The site on this target, a potassium uptake system protein from Bacillales, posed a problem of mixed chemistry. Its β-strands presented leucine, isoleucine and valine side chains among acidic and other polar groups, so a binder had to cover greasy surface without stranding the charges beside it. The starting design was a helical minibinder of 69 residues. All structures and outcomes here came from computational prediction, not measurement, and real binding may differ.

Target (possibly one domain of the protein): MAKKKQYAVIGLGRFGTSIARRLHEAGQEVLGIDIDEETVEDAEVYITEGIISDSTDEKALTSLAITNFDCVIVAIGDDIQANILTCMLLKNLGIKKIIAKAIGKRHGQVLEAIGVDIIIYPERDMGERVANQLLSPNTLDYIELSKDHNLEEIIIPEKMVGKNLRELDVRAKFNVSVIAIIRKGDIIISPSPEELLQKEDILVTIGNKNDLIRFSSID

Starting binder: QNSSEDIFEEILSYVSKDLKENPNLSDEELVEKLKEYLKSKYPDFDFERHPRLLKILALAIRKYIEENQ

This is the structural model for those sequences.
């Protein structure tokens, strides 16, 4: 069980509710805040407590003892002014960690200037995730190592099963380096070129983003 | 043209300085150093969501350094 912390989620639209529900399911204490009574009532099955409140009202935030929370998530999406004002109030109150939703580049720049700790663009980020999945259906996870290069976890295509890395000629054909194989929970670091790939193996690879797409798309 | 080994070696160069000064770094400490480096390069990317990949990269770096003495 994760260490128990207190979270406040301001704005219980789809994004805010998703965060609140997942934190609550993980056993965390979650206060949900929204100005709309029906929205709070709908969310109460997924959170520790729901409060109907206007987060742009400093007295309202103070009455909730919001400064005692480990993290406050500002998930207001429909009202950019309310989002910004809420973030400013939380910063002025000395909140330890503020995570905020941004709906555009300029909105995010304002939140950066306020000093928000983490800025999230849910629609942009999810859209990019969907596109990446369509382009690379076998990619499980990735880290961006540079503008052009990723570290990726790729489930091997079935056509690779029973072949070794030498036969696949991964480096020469795709300009991709395989740095590990994950097999049944075990990690094989720096695998031999003669290592036979098995069903359900995950290849951990470094390469150019386009090269990795070509590699992961082998039929 | 560009090589995935060039990127690996850039990361290796950054981390190996810390390993030479502190050769007893745990795997967890190495992951934290790697996170610091990647956050300095890509502050908007949420590395906290990728713990398995970070661990594997750290282990690969440690093995590379050990094999090259």
């Amino acid at each position: 069980m994760a260490k128990k912390k207190q979270y406040a989620v301001i704005g219980l639209g789809r994004f805010g509710t998703s965060i609140a529900r997942r934190l609550h399911e993980a056993g965390q204490e979650v206060l949900g805040i929204d100005i709309d009574e029906e929205t709070v009532e709908d969310a109460e099955v997924y959170i520790t407590e729901g409060i109907i409140s206007d987060s742009t009202d400093e007295k309202a935030l103070t009455s909730l003892a919001i400064t005692n929370f480990d993290c406050v998530i500002v998930a207001i999406g429909d009202d950019i002014q309310a989002n910004i004002l809420t973030c400013m109030l939380l910063k002025n109150l000395g909140i330890k960690k503020i995570i905020a939703k941004a709906i555009g580049k300029r909105h995010g720049q304002v939140l950066e200037a306020i000093g928000v700790d983490i800025i999230i663009y849910p629609e942009r980020d999810m859209g990019e995730r969907v596109a990446n999945q369509l382009l690379s259906p076998n990619t499980l996870d990735y880290i961006e190592l540079s503008k052009d290069h990723n570290l990726e976890e790729i489930i091997i295509p079935e056509k690779m099963v029973g072949k070794n890395l030498r036969e696949l000629d991964v480096r020469a054909k795709f300009n991709v380096s395989v740095i590990a194989i994950i097999r049944k929970g075990d990690i094989i670091i720096s695998p031999s070129p003669e290592e036979l790939l098995q069903k359900e193996d995950i290849l951990v690879t470094i390469g150019n983003k386009n090269d990795l797409i070509r590699f992961s798309s082998i039929d | 043209q560009n090589s995935s080994e060039d990127i690996f070696e850039e990361i290796l160069s950054y981390v190996s300085k810390d390993l030479k000064e502190n050769p007893n770094l745990s795997d967890e400490e190495l992951v934290e150093k790697l996170k610091e480096y990647l956050k300095s390069k890509y502050p908007d990317f949420d590395f906290e969501r990728h713990p398995r990949l970070l661990k594997i990269l750290a282990l690969a770096i440690r093995k590379y350094i050990e094999e090259n003495q």

Positions up to 69 refer to the binder, and all those above 100 to the target. A script chose the swaps, and each mutant was compared with the parent sequence, meaning the best design at that point.

## Mutant 1: I56→A

The swap I56→A, in helix 3, scored level with the parent sequence. I56 had rested against the target's I182, I187 and V204, and alanine still reached I187 and V204 while losing I182. Full coverage of this hydrophobic patch was apparently dispensable here, but with nothing gained, isoleucine stayed.

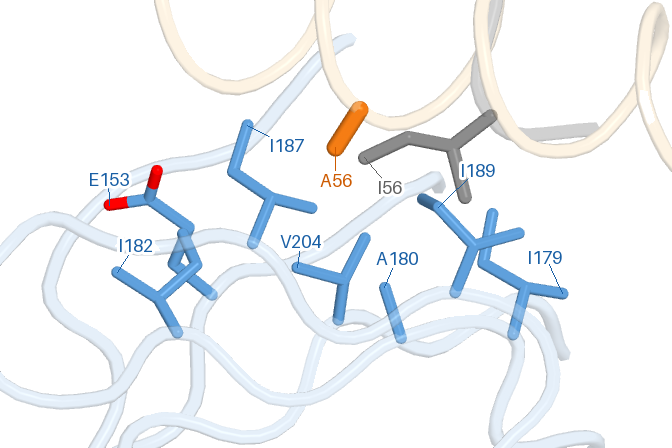
I56→A near the target's I182, I187 and V204, with the old side chain gray, the new one orange and target residues blue. Here and below, any dashes link polar atoms that lie close in one sampled model; the description keeps to bonds found in a majority of the models.

## Mutant 2: S4→P and L53→Q

Together, S4→P and L53→Q left the prediction about unchanged. Early in helix 1, proline gave up serine's hydrogen bond to S177 but lay along R171, N175, V176, S177, I206 and G207. In helix 3, glutamine kept most of leucine's neighbors, lost Y142 and hydrogen-bonded to D141 and E153. Nearby, F47 came off I143 and H50 stopped packing against D141. Both swaps may have been neutral, or one may have offset the other. Neither was kept.

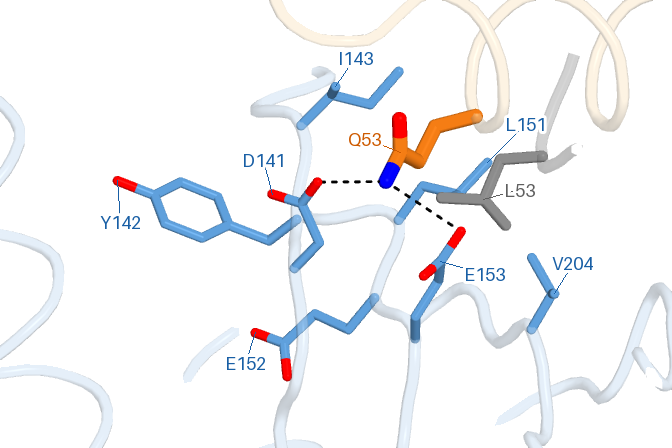
L53→Q among the target's D141, I143, L151 and E153.

## Mutant 3: R52→S and L53→M

The pair R52→S and L53→M underperformed in silico, and the binder could not be placed reliably. In the parent sequence, R52 formed a salt bridge with E153 and leaned on I182, while L53 nestled among D141, Y142, I143, L151 and E153. Serine has neither arginine's charge nor its reach, and methionine is more flexible than leucine, so either could have loosened helix 3. Both were discarded.

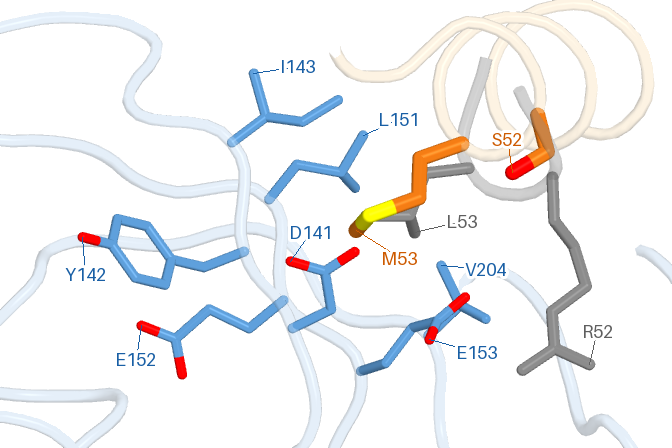
L53→M and R52→S, with the target's D141, I143, L151 and E153.

## Mutant 4: L38→F

With L38→F in helix 2, predicted affinity held steady. Leucine had only grazed I143 and L145. The larger ring settled against L145, but the binder's I11 lost its own contact with that residue, which suggested an exchange with no net benefit. Leucine was retained.

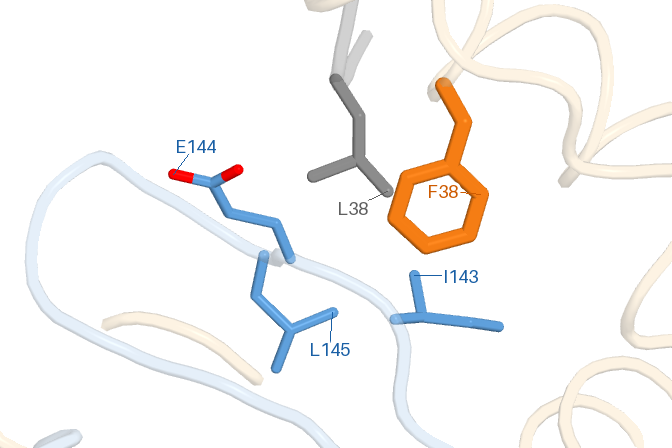
L38→F beside the target's I143 and L145.

## Mutant 5: D6→E and Y42→F

The mutant carrying D6→E and Y42→F came out far ahead in the prediction and became the parent sequence. Position 6, in helix 1, made no lasting contact with the target as either acid. In the loop after helix 2, Y42 had lain on L145 and S146 and hydrogen-bonded to the backbone of S146 and K147. Phenylalanine lost those bonds, kept the packing and added E144. F45 also reached E144 and S3 met H149, while packing faded between E5 and R171, I11 and L145, and L57 and L151.

Removing the hydroxyl may have let the loop sit more comfortably along the strand. Glutamate also favors helices more than aspartate does, however, and the two contributions were never separated.

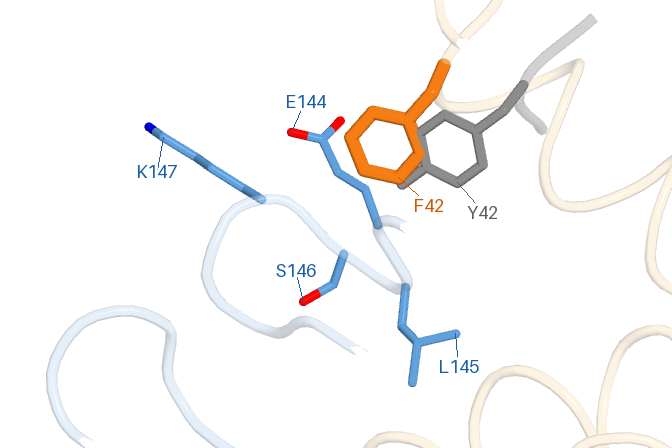
Y42→F against the target's E144, L145, S146 and K147.

## Mutant 6: L57→A

Predicted affinity fell sharply with L57→A in helix 3. Leucine had only brushed L145 and L151, and alanine was similarly marginal to L151 and I179. N2 gained a backbone hydrogen bond to H149 as S3 lost touch with it. These small shifts did not explain the drop. Leucine, which stayed, may have supported the binder's own core or filled space at the interface that alanine left empty.

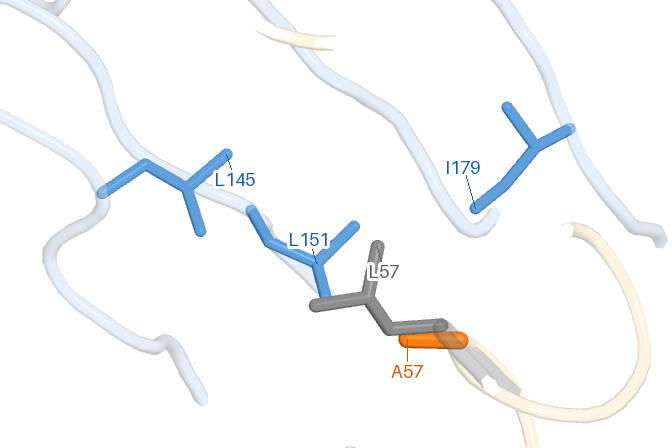
L57→A near the target's L145, L151 and I179.

## Mutant 7: F8→Y

F8→Y, in helix 1, came out neither ahead nor behind. Both rings lay against I206, and in the mutant L57 regained contact with L151. The hydroxyl found no partner on the target and seemed to cost little, so the shared ring was probably what counted. The swap was not adopted.

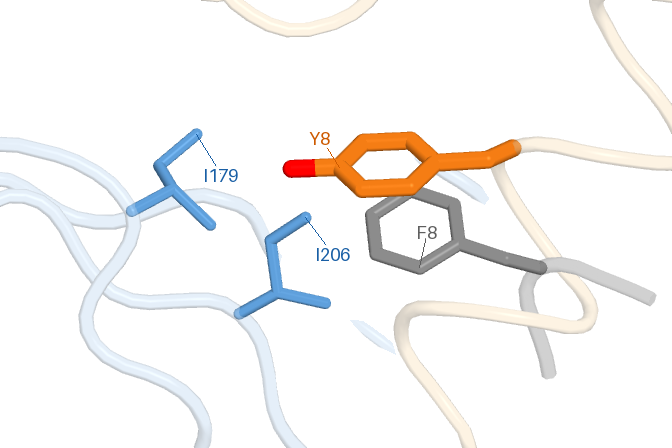
F8→Y next to the target's I179 and I206.

## Mutant 8: I7→V

I7→V, also in helix 1, outperformed the parent sequence in silico and was carried forward. Valine touched L145 and H149, just as isoleucine had. Around it, I11 returned to L145, and a backbone hydrogen bond from N2 replaced S3's contact with H149. The shorter side chain may have let the helix settle better, enough to outweigh a new approach of R49 to the like-charged R124.

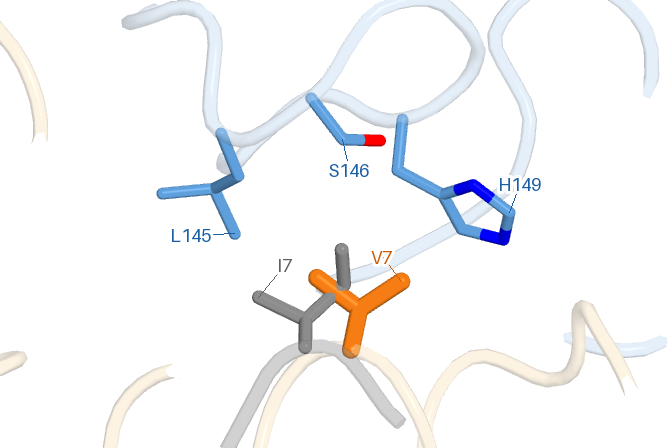
I7→V against the target's L145 and H149.

## Mutant 9: F45→Y, R52→I and A60→I

Combining F45→Y, R52→I and A60→I scored far below the parent sequence and yielded no trustworthy binding arrangement. The loop residue F45 had covered Y142, I143 and E144, R52 had paired with E153, and A60 in helix 3 had sat just within reach of I179 and I189. A buried hydroxyl, a lost salt bridge and crowding at position 60 were all possible causes. All three swaps were dropped.

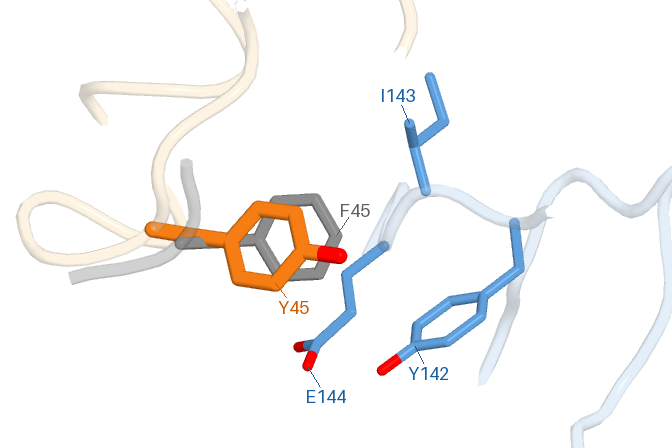
F45→Y laid onto the earlier design's pose, beside the target's Y142, I143 and E144.

## Mutant 10: I56→L

On its own, I56→L came out far behind in the prediction. Leucine kept I182, I187 and V204 but lost I179, which isoleucine touched in this parent sequence. H50 also lost its hydrogen bond to the Y142 backbone, and R49 moved away from R124. Since alanine had been tolerated in an earlier background, lost hydrophobic contact alone was an unlikely cause. Leucine branches farther from the backbone and may have fitted awkwardly, shifting the binder. Isoleucine remained.

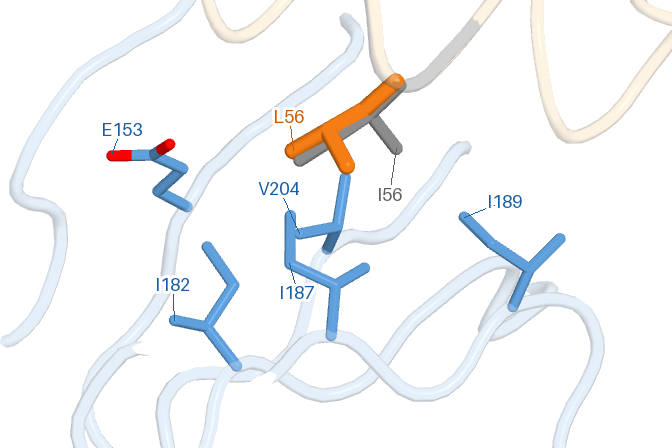
I56→L near the target's I182, I187 and V204, with the old binder laid onto the new pose.

## Mutant 11: F42→V

Predicted affinity rose with F42→V, which entered the parent sequence. The ring had spanned E144, L145, S146 and K147, whereas valine touched only E144 and S146. S4 gained contact with V176, and a salt bridge between D44 and K105 disappeared. The contacts offered no clear reason for the gain, though a compact nonpolar residue may have been easier for the loop to accommodate. An aromatic ring was evidently unnecessary here.

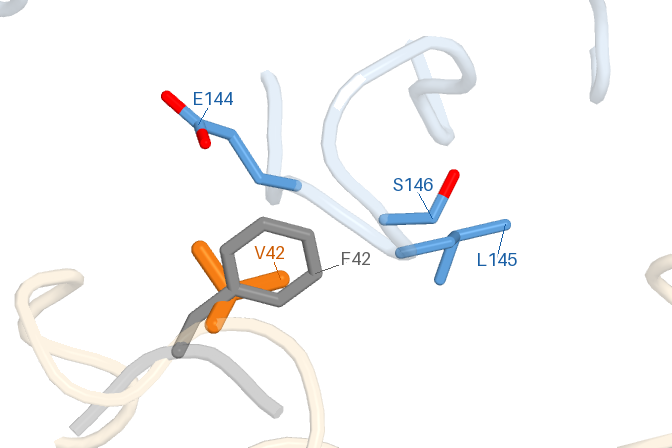
F42→V by the target's E144, L145 and S146, with the old binder laid onto the new pose.

## Mutant 12: S3→T, V31→A and H50→R

The set S3→T, V31→A and H50→R scored below the parent sequence and was not kept. Position 3, near the N-terminus, skimmed H149 and N175 either way, and position 31 in helix 2 stayed clear of the target. In the loop before helix 3, arginine turned histidine's hydrogen bond with D141 into a salt bridge and preserved the contacts with I143 and the Y142 backbone. However, S4 left V176 and R52 left I182. The long arginine may have disturbed its neighbors, or alanine may have weakened the binder's fold.

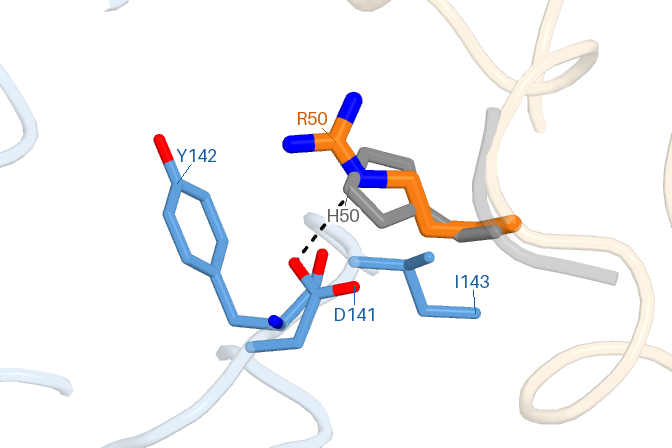
H50→R by the target's D141, Y142 and I143, with the old binder laid onto the new pose.

## Mutant 13: F45→L

F45→L underperformed in silico. Phenylalanine had stretched across Y142, I143 and E144, but leucine reached only I143. The neighboring F47 lost I143, although L57 gained L151. A broad, flat ring seemed better suited to covering this strand and perhaps to holding the loop in shape, and F45 stayed.

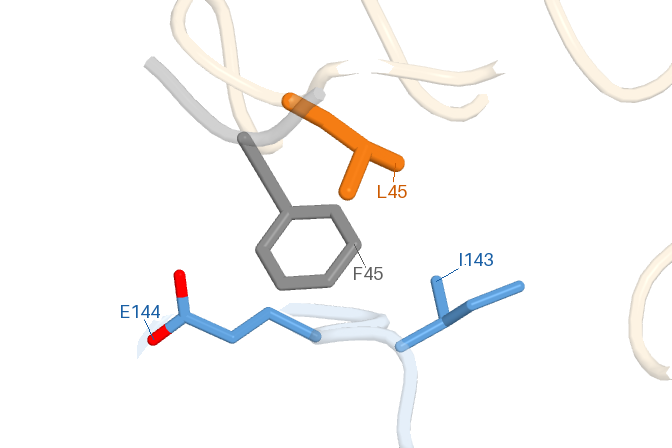
F45→L at the target's I143 and E144, with the old binder laid onto the new pose.

## Mutant 14: S3→T, S4→P and R49→G

With S3→T, S4→P and R49→G, the mutant came out ahead in the prediction, and all three swaps were carried forward. T3 stayed peripheral, near H149 and R171. Proline surrendered serine's hydrogen bonds to S177 and the N175 backbone, but fitted against R171, V176, S177 and I206. Neither residue at loop position 49 engaged the target consistently.

Proline suits the start of a helix and may have stiffened it, while glycine removed a positive charge that had earlier strayed near R124 and R129. Neither could be credited alone, particularly as S4→P had brought no gain when paired with L53→Q.

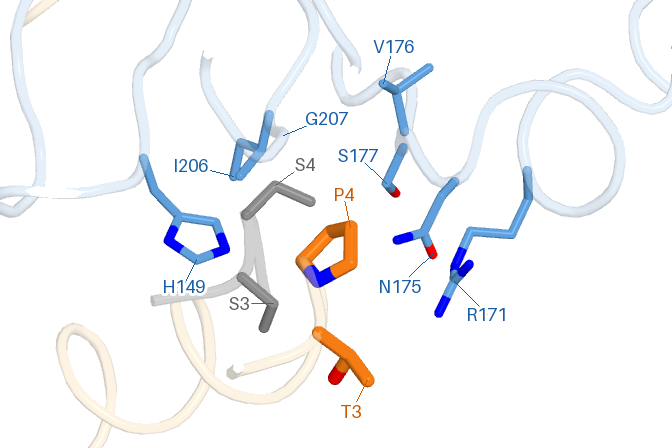
S4→P and S3→T near the target's H149, R171, V176, S177 and I206.

## Mutant 15: P4→L and R52→K

Predicted affinity fell when P4→L was combined with R52→K, and neither was retained. Leucine kept only S177 from proline's patch, while N2 lost its hydrogen bond to H149 and V7 slipped off L145. Lysine maintained the salt bridge to E153 but no longer lay against I182. Both the start of helix 1 and the start of helix 3 thus lost packing, and either loss could have mattered.

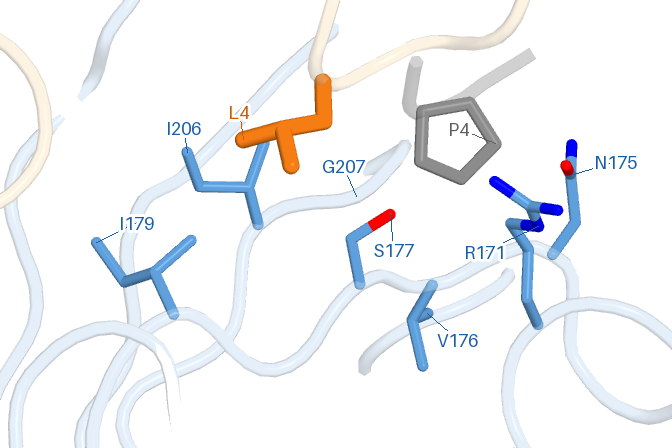
P4→L beside the target's R171, V176, S177 and I206.

## Mutant 16: L38→T, V42→W and I56→L

The combination of L38→T, V42→W and I56→L scored far below the parent sequence, with no dependable placement on the target. Before the swaps, L38 had touched L145, V42 had met E144 and S146, and I56 had covered I182, I187 and V204. I56→L had already been costly alone and was a likely contributor. Polar threonine and bulky tryptophan may have added to the loss, and none of the swaps was kept.

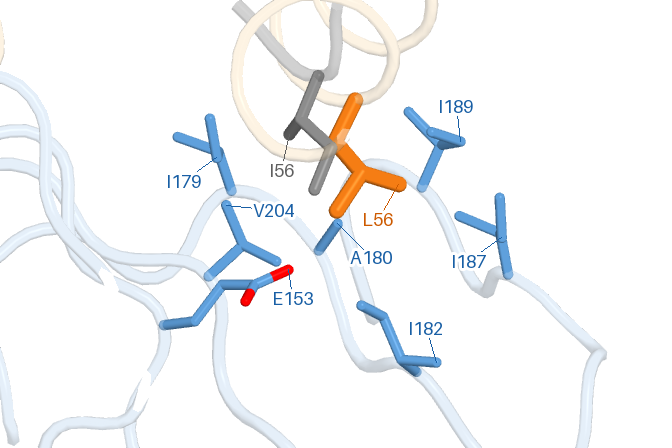
I56→L near the target's I182, I187 and V204.

## The resulting design and the target's preferences

The best design overall was mutant 14, which carried S3→T, S4→P, D6→E, I7→V, Y42→V and R49→G relative to the start. It scored far above the starting binder, and its interface was predicted with confidence.

Final binder: QNTPEEVFEEILSYVSKDLKENPNLSDEELVEKLKEYLKSKVPDFDFEGHPRLLKILALAIRKYIEENQ

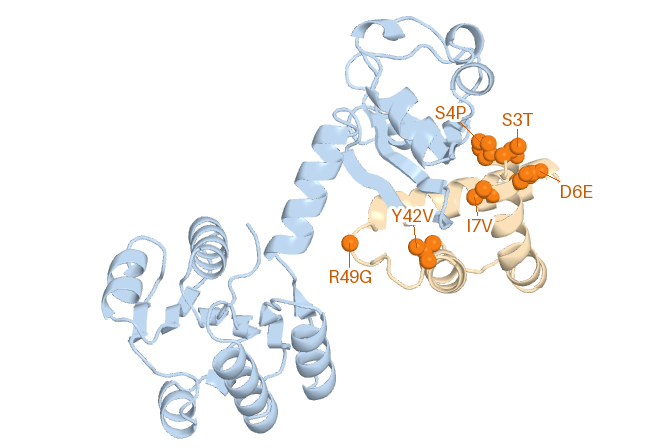
The final complex, with the target pale blue, the binder pale orange and side chains that differ from the start as orange spheres.

The predictions favored nonpolar cover along the target's strand from Y142 to L145, supplied by F45, F47, L53 and L54 around I143 and by V7, I11 and L38 around L145. Size preferences were local: position 45 did better with phenylalanine than leucine, whereas compact valine was preferred at 7 and 42. At the start of helix 1, the best design set proline against V176 and S177 and an aromatic ring at 8 against I206. Helix 3 covered I182, I187 and V204 with I56, and I189 with L59 and K63.

Polar partners bordered this surface, with E5 pairing with R171, H50 with D141 and the Y142 backbone, and R52 with E153. Every mutant that replaced H50 or R52 came out behind, though always with other swaps present. The clearest changes to avoid, according to the predictions, were leucine at 56, alanine at 57 and leucine at 45. Extra bulk or an added hydrogen bond or salt bridge was no assurance of higher predicted affinity, and side chains whose shape suited their own patch appeared to be favored.